# Mutating an antibody Fv against a bacterial lysozyme

The starting design is an antibody Fv that sits across helices and adjoining loops of a bacterial lysozyme.

Target: MDYQPQYLVAEKLLRDHEGEVKNARGRHIAYKCPAGKITVGVGRNLEDLGLSDDEVSYLLKNDIKRVEQELKSNFSFYDRLNASRKAVLIDMCFNIGLPKILLFENMIQALEGGDFDRAADEMLDSRWAKQVGRRADRLSAIMRSES

Starting design: VH: DVQLQESGPSLVKPSQTLSLTCSVTGDSRRNGRVSWIRKFPGNRLEYMGYVTKNDETYYNPSLKSRISITRDTSKNQYYLDLNSVTTEDTATYYCANSGGEYWGQGTLVTVSA VL: DIVLTQSPATLSVTPGNSVSLSCRASQSVGLSLHWYQQKSHESPRLLIKYASILSSGIPSRFSGSGSGTDFTLSINSVETEDFGMYFCQQRASDPHTFGGGTKLEIK

All structures and changes in binding described here are predictions, not measurements. Residues are numbered sequentially along each chain, not by an antibody scheme.

The heavy chain hydrogen-bonds to target R80, N106, Q109, E112, G114 and R118. The light chain covers hydrophobic target F75, L98 and L102, hydrogen-bonds to target N74 and S76, and forms salt bridges with target R80 and E105. Each trial mutates the best design so far, called the parent.

## Trial 1: heavy-chain G99->T + light-chain A92->N

Heavy-chain G99 grazes target Q109 and E112, while light-chain A92 lies lightly against target K72 through S76. The pair scores far below the parent and is dropped. No reliable pose emerges; crowding at either small residue is a possible cause.

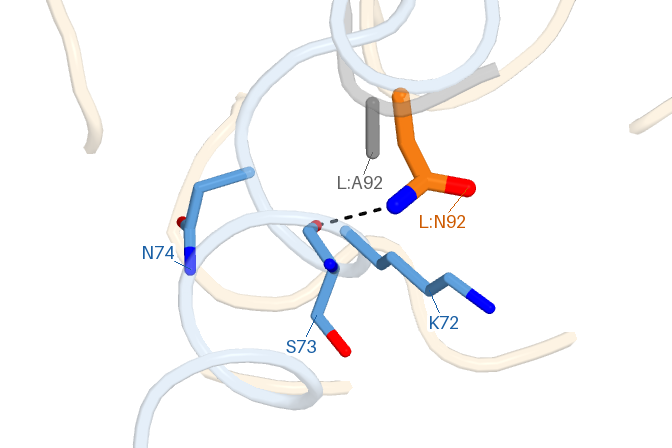
Light-chain A92->N beside target K72, S73 and N74, with the old side chain gray, the new one orange and target residues blue. Dashes in these pictures mark polar contacts in a single prediction; the text follows the consensus of the predictions, so the two can differ.

## Trial 2: heavy-chain S98->Y + E101->T

Heavy-chain S98 rests against target E112 and hydrogen-bonds to it. Heavy-chain E101 hydrogen-bonds to target Q109 but lies near the like charge of target E105. Together the mutations are predicted to diminish binding sharply, and the parent stands. The variant cannot be placed with confidence. Tyrosine may be too large for the serine's site, though its effect is not isolated.

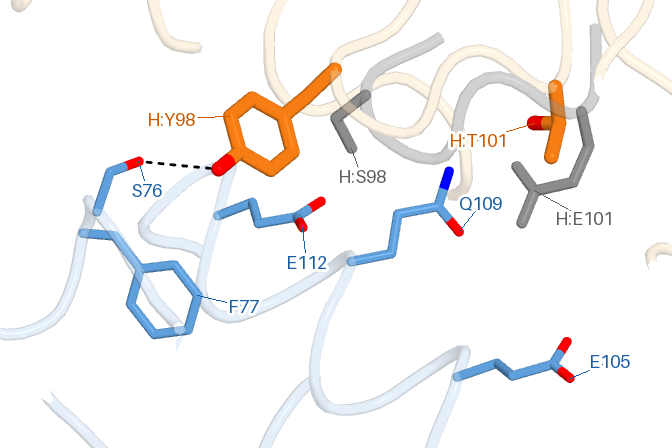
Heavy-chain S98->Y + E101->T with target E105, Q109 and E112.

## Trial 3: heavy-chain R33->Q + E101->K

Heavy-chain R33 leans on target E112 near the positive target R80, and heavy-chain E101 bonds to target Q109 near the negative target E105. Predicted binding is essentially unchanged, so the parent stays.

The glutamine only brushes the target, and the lysine finds no stable partner. Heavy-chain K53 gains a backbone hydrogen bond with target G113, but hydrogen bonds to target N106 and Q109 disappear, as does the salt bridge from light-chain D94 to target R80. Relief of charge repulsion may offset these losses.

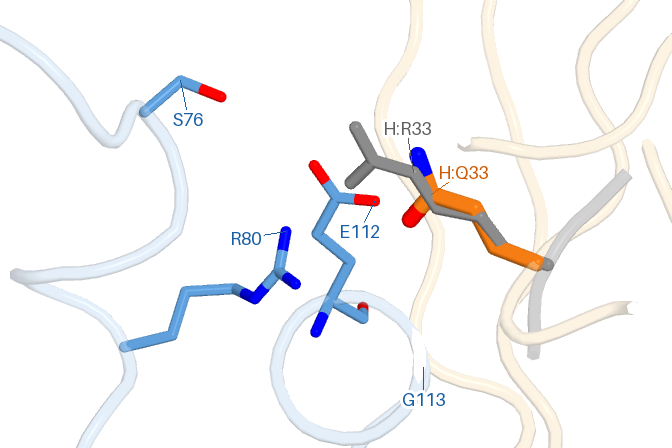
Heavy-chain R33->Q with target R80, E112 and G113.

## Trial 4: heavy-chain R29->W + G99->W

Heavy-chain R29 lies against target R118 and hydrogen-bonds to it through the backbone; heavy-chain G99 skims target Q109 and E112. The variant scores below the parent and is set aside.

Heavy-chain W29 keeps the arginine's contacts, and W99 presses against target E105, I108 and Q109. Light-chain R91 gains a salt bridge with target E112, while heavy-chain N97 loses its hydrogen bond to target Q109. Covering polar groups with a bulky ring may cost more than the added packing returns.

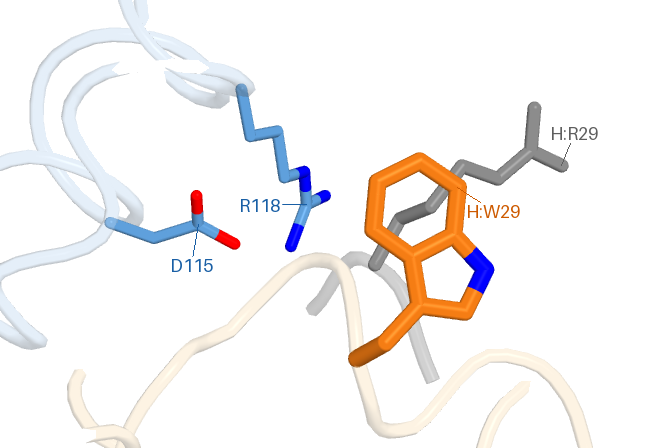
Heavy-chain R29->W with target D115 and R118.

## Trial 5: heavy-chain K53->I

Heavy-chain K53 makes only glancing contact with target G113. The mutation scores about level with the parent and is not adopted. Isoleucine meets target G114 and D115 and forms a backbone-to-backbone hydrogen bond with target G113. These added contacts do not explain the lack of gain.

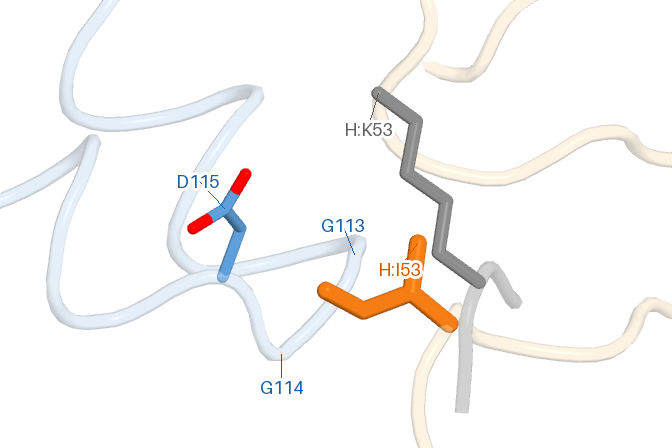
Heavy-chain K53->I with target G113, G114 and D115.

## Trial 6: heavy-chain N97->F + light-chain L31->E

Heavy-chain N97 hydrogen-bonds to target Q109. Light-chain L31 nestles against target L98 and L102, with its backbone bonded to target N74. Predicted binding falls steeply, leaving the parent in place. No dependable pose results. A carboxylate would plausibly be unwelcome beside the target's leucines, but the phenylalanine's bulk could also contribute.

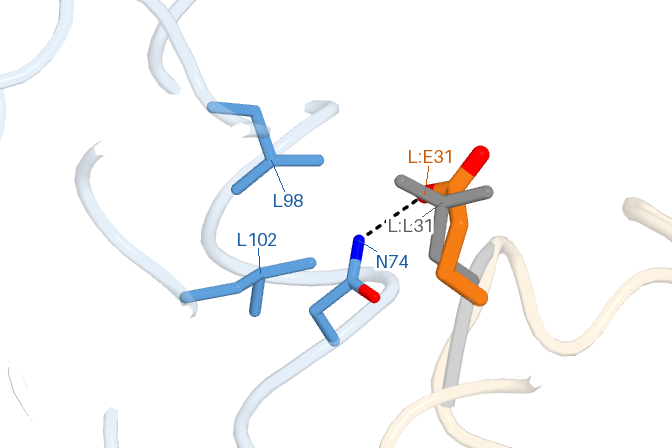
Light-chain L31->E with target N74, L98 and L102.

## Trial 7: heavy-chain R33->Y + light-chain S32->D

Heavy-chain R33 touches target E112 near target R80, and light-chain S32 fits against target N74, hydrogen-bonding through both residues' backbones. This combination scores far below the parent and is discarded. Its placement is uncertain. Aspartate may disrupt the close fit around target N74, or the rigid tyrosine may not be accommodated.

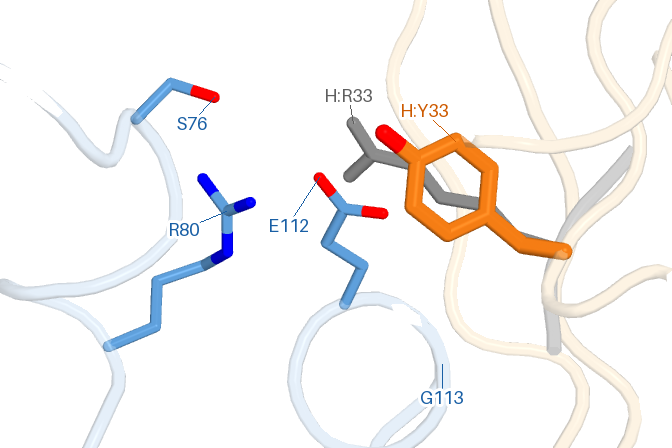
Heavy-chain R33->Y, overlaid on the parent's pose, with target R80, E112 and G113.

## Trial 8: heavy-chain R30->Q + light-chain V29->H

Heavy-chain R30 hydrogen-bonds to target N106 and lies along target Q109; light-chain V29 just reaches target S73 and N74. The mutations are predicted to diminish binding, and neither is kept.

The glutamine only grazes target Q109 and R118, the histidine remains peripheral, and heavy-chain N97 loses its bond to target Q109. Losing arginine's reach without a compensating contact is a likely explanation.

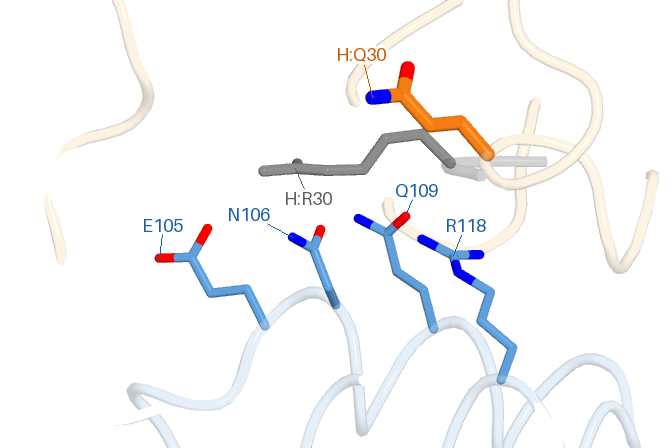
Heavy-chain R30->Q with target N106, Q109 and R118.

## Trial 9: heavy-chain T52->Q + S98->Y

Heavy-chain T52 sits on target G113, and heavy-chain S98 hydrogen-bonds to target E112. The result falls far below the parent in predicted binding and is dropped. No trustworthy pose is found. The shared outcome with trial 2 casts suspicion on S98->Y, although neither trial tests it alone.

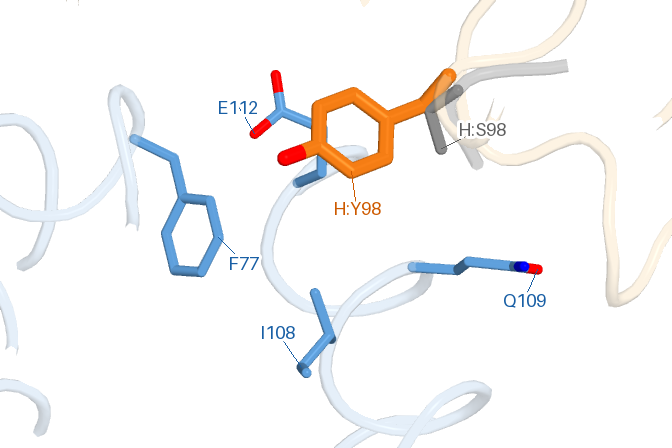
Heavy-chain S98->Y with target F77, I108, Q109 and E112.

## Trial 10: heavy-chain N54->L + light-chain A92->V

Heavy-chain N54 hydrogen-bonds to the backbone of target G114, while light-chain A92 skirts target K72 through S76. The pair scores below the parent, which is retained.

Leucine touches target G114 but cannot replace the hydrogen bond. Valine presses on target S73 and N74, and hydrogen bonds are lost from light-chain S32 to the target N74 backbone, light-chain H96 to target S76, and heavy-chain N97 to target Q109. Trading polar bonds for nonpolar bulk appears unfavorable here.

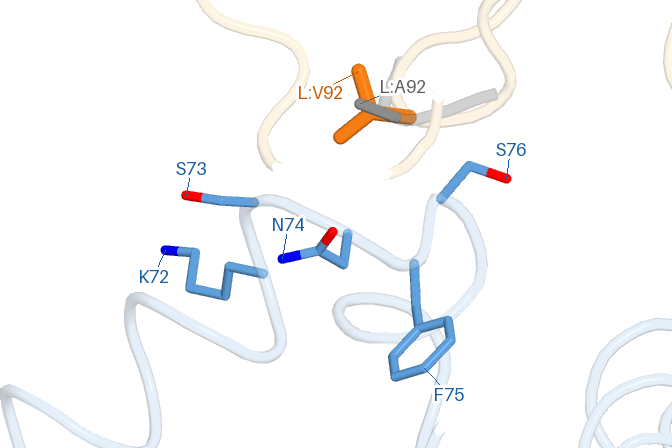
Light-chain A92->V with target K72 through S76.

## Trial 11: light-chain Y50->Q

Light-chain Y50 lies against target F75 and L102. This single mutation is predicted to diminish binding greatly and is rejected. The variant has no well-defined pose. The aromatic ring probably provides a broad hydrophobic contact that the smaller, polar glutamine cannot.

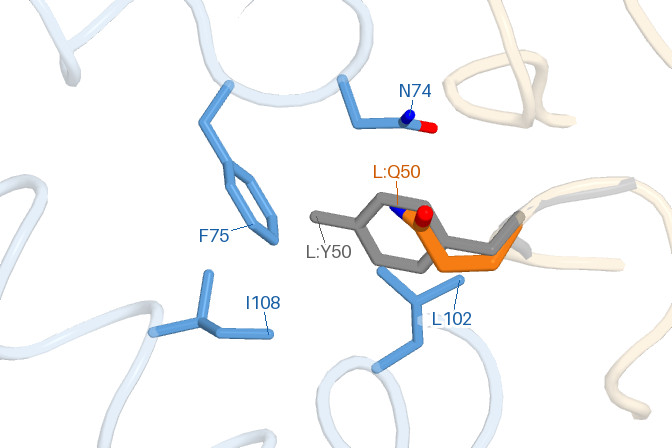
Light-chain Y50->Q, overlaid on the parent's pose, with target N74, F75, L102 and I108.

## Trial 12: light-chain D94->L

Light-chain D94 forms a salt bridge with target R80. Replacing it is predicted to boost binding, and this variant becomes the parent.

Leucine settles against target S76. Heavy-chain R33 and light-chain R91 gain salt bridges with target E112, and heavy-chain S98 now touches target Q109, although heavy-chain N97 loses its bond there. The original salt bridge may have barely repaid the cost of stripping water from aspartate, whereas leucine may permit a better fit across both chains.

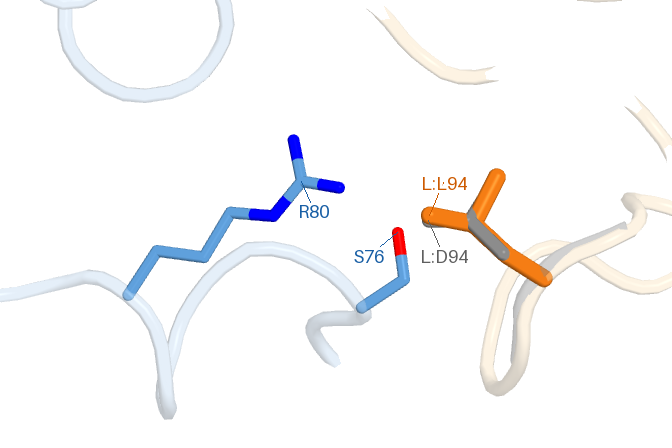
Light-chain D94->L with target S76 and R80.

## Trial 13: heavy-chain R33->L + T52->D

In the new parent, heavy-chain R33 contacts target E112 and forms a salt bridge with it, while heavy-chain T52 rests on target G113. The pair scores above the parent, and both mutations are carried forward.

Leucine gives up the salt bridge but covers target E112 and G113; aspartate keeps the contact with target G113. Making this region less positive may suit nearby target R80, while light-chain R91 still pairs with target E112. Neither mutation can be credited separately.

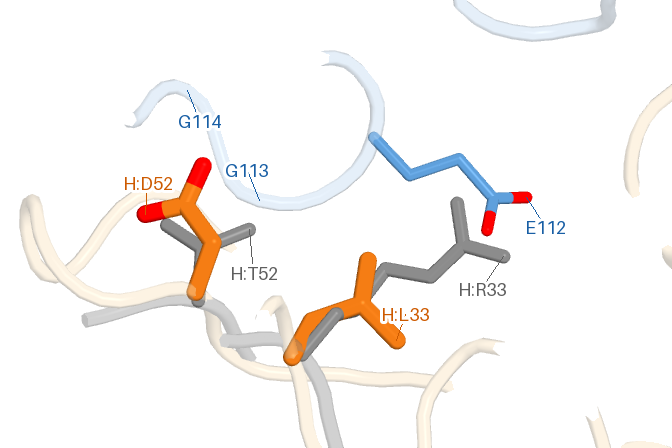
Heavy-chain R33->L + T52->D with target E112, G113 and G114.

## Trial 14: light-chain S32->G + A92->L

Light-chain S32 hydrogen-bonds to target N74, and light-chain A92 lightly borders the same stretch. Predicted binding drops far below the parent's, so neither mutation is kept.

Glycine scarcely reaches target N74 and loses the serine's hydrogen bonds. Leucine pushes against target S73, N74 and F75, and light-chain H96 loses its bond to target S76. As in trial 10, added bulk at light-chain 92 may disturb neighboring hydrogen bonds, here compounded by removal of the serine.

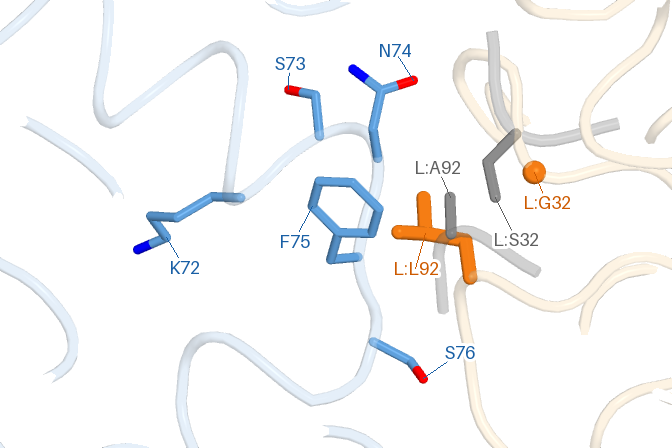
Light-chain S32->G + A92->L with target K72 through S76.

## Final design: heavy-chain R33->L + T52->D + light-chain D94->L

The best design comes from trial 13 and scores above the starting design. Its predicted interface is moderately confident.

Final sequence: VH: DVQLQESGPSLVKPSQTLSLTCSVTGDSRRNGLVSWIRKFPGNRLEYMGYVDKNDETYYNPSLKSRISITRDTSKNQYYLDLNSVTTEDTATYYCANSGGEYWGQGTLVTVSA VL: DIVLTQSPATLSVTPGNSVSLSCRASQSVGLSLHWYQQKSHESPRLLIKYASILSSGIPSRFSGSGSGTDFTLSINSVETEDFGMYFCQQRASLPHTFGGGTKLEIK

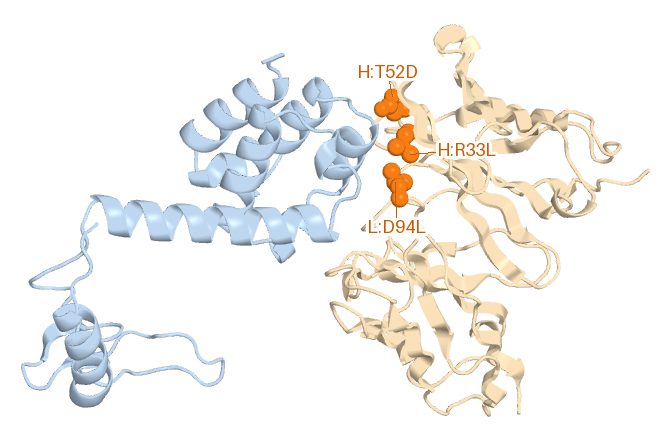
The final complex, with the target pale blue, the binder pale orange, and heavy-chain L33 and D52 and light-chain L94 as orange spheres.

## What this target wants from a binder

On the light chain, the predictions favor hydrophobic cover for target F75 and L102, supplied by aromatic Y50 with L31 alongside. They also favor leucine at light-chain 94, against target S76, over an aspartate paired with target R80. The preferences at light-chain 50 and 94 rest on single mutations and are the clearest. Light-chain S32 and H96 supply hydrogen bonds to target N74 and S76, while light-chain K49 and R91 provide positive partners for target E105 and E112.

On the heavy chain, the predictions favor L33 together with D52 over target E112 and G113, a small S98 beside target Q109, and a polar N54 for the backbone of target G114.

They disfavor glutamine in place of light-chain Y50. More tentatively, because the evidence comes from paired mutations, they argue against enlarging light-chain A92 or heavy-chain S98 and G99, and against acidic residues at light-chain 31 and 32. Extra packing alone does not reliably boost predicted binding, particularly where it costs hydrogen bonds to target N74 and S76.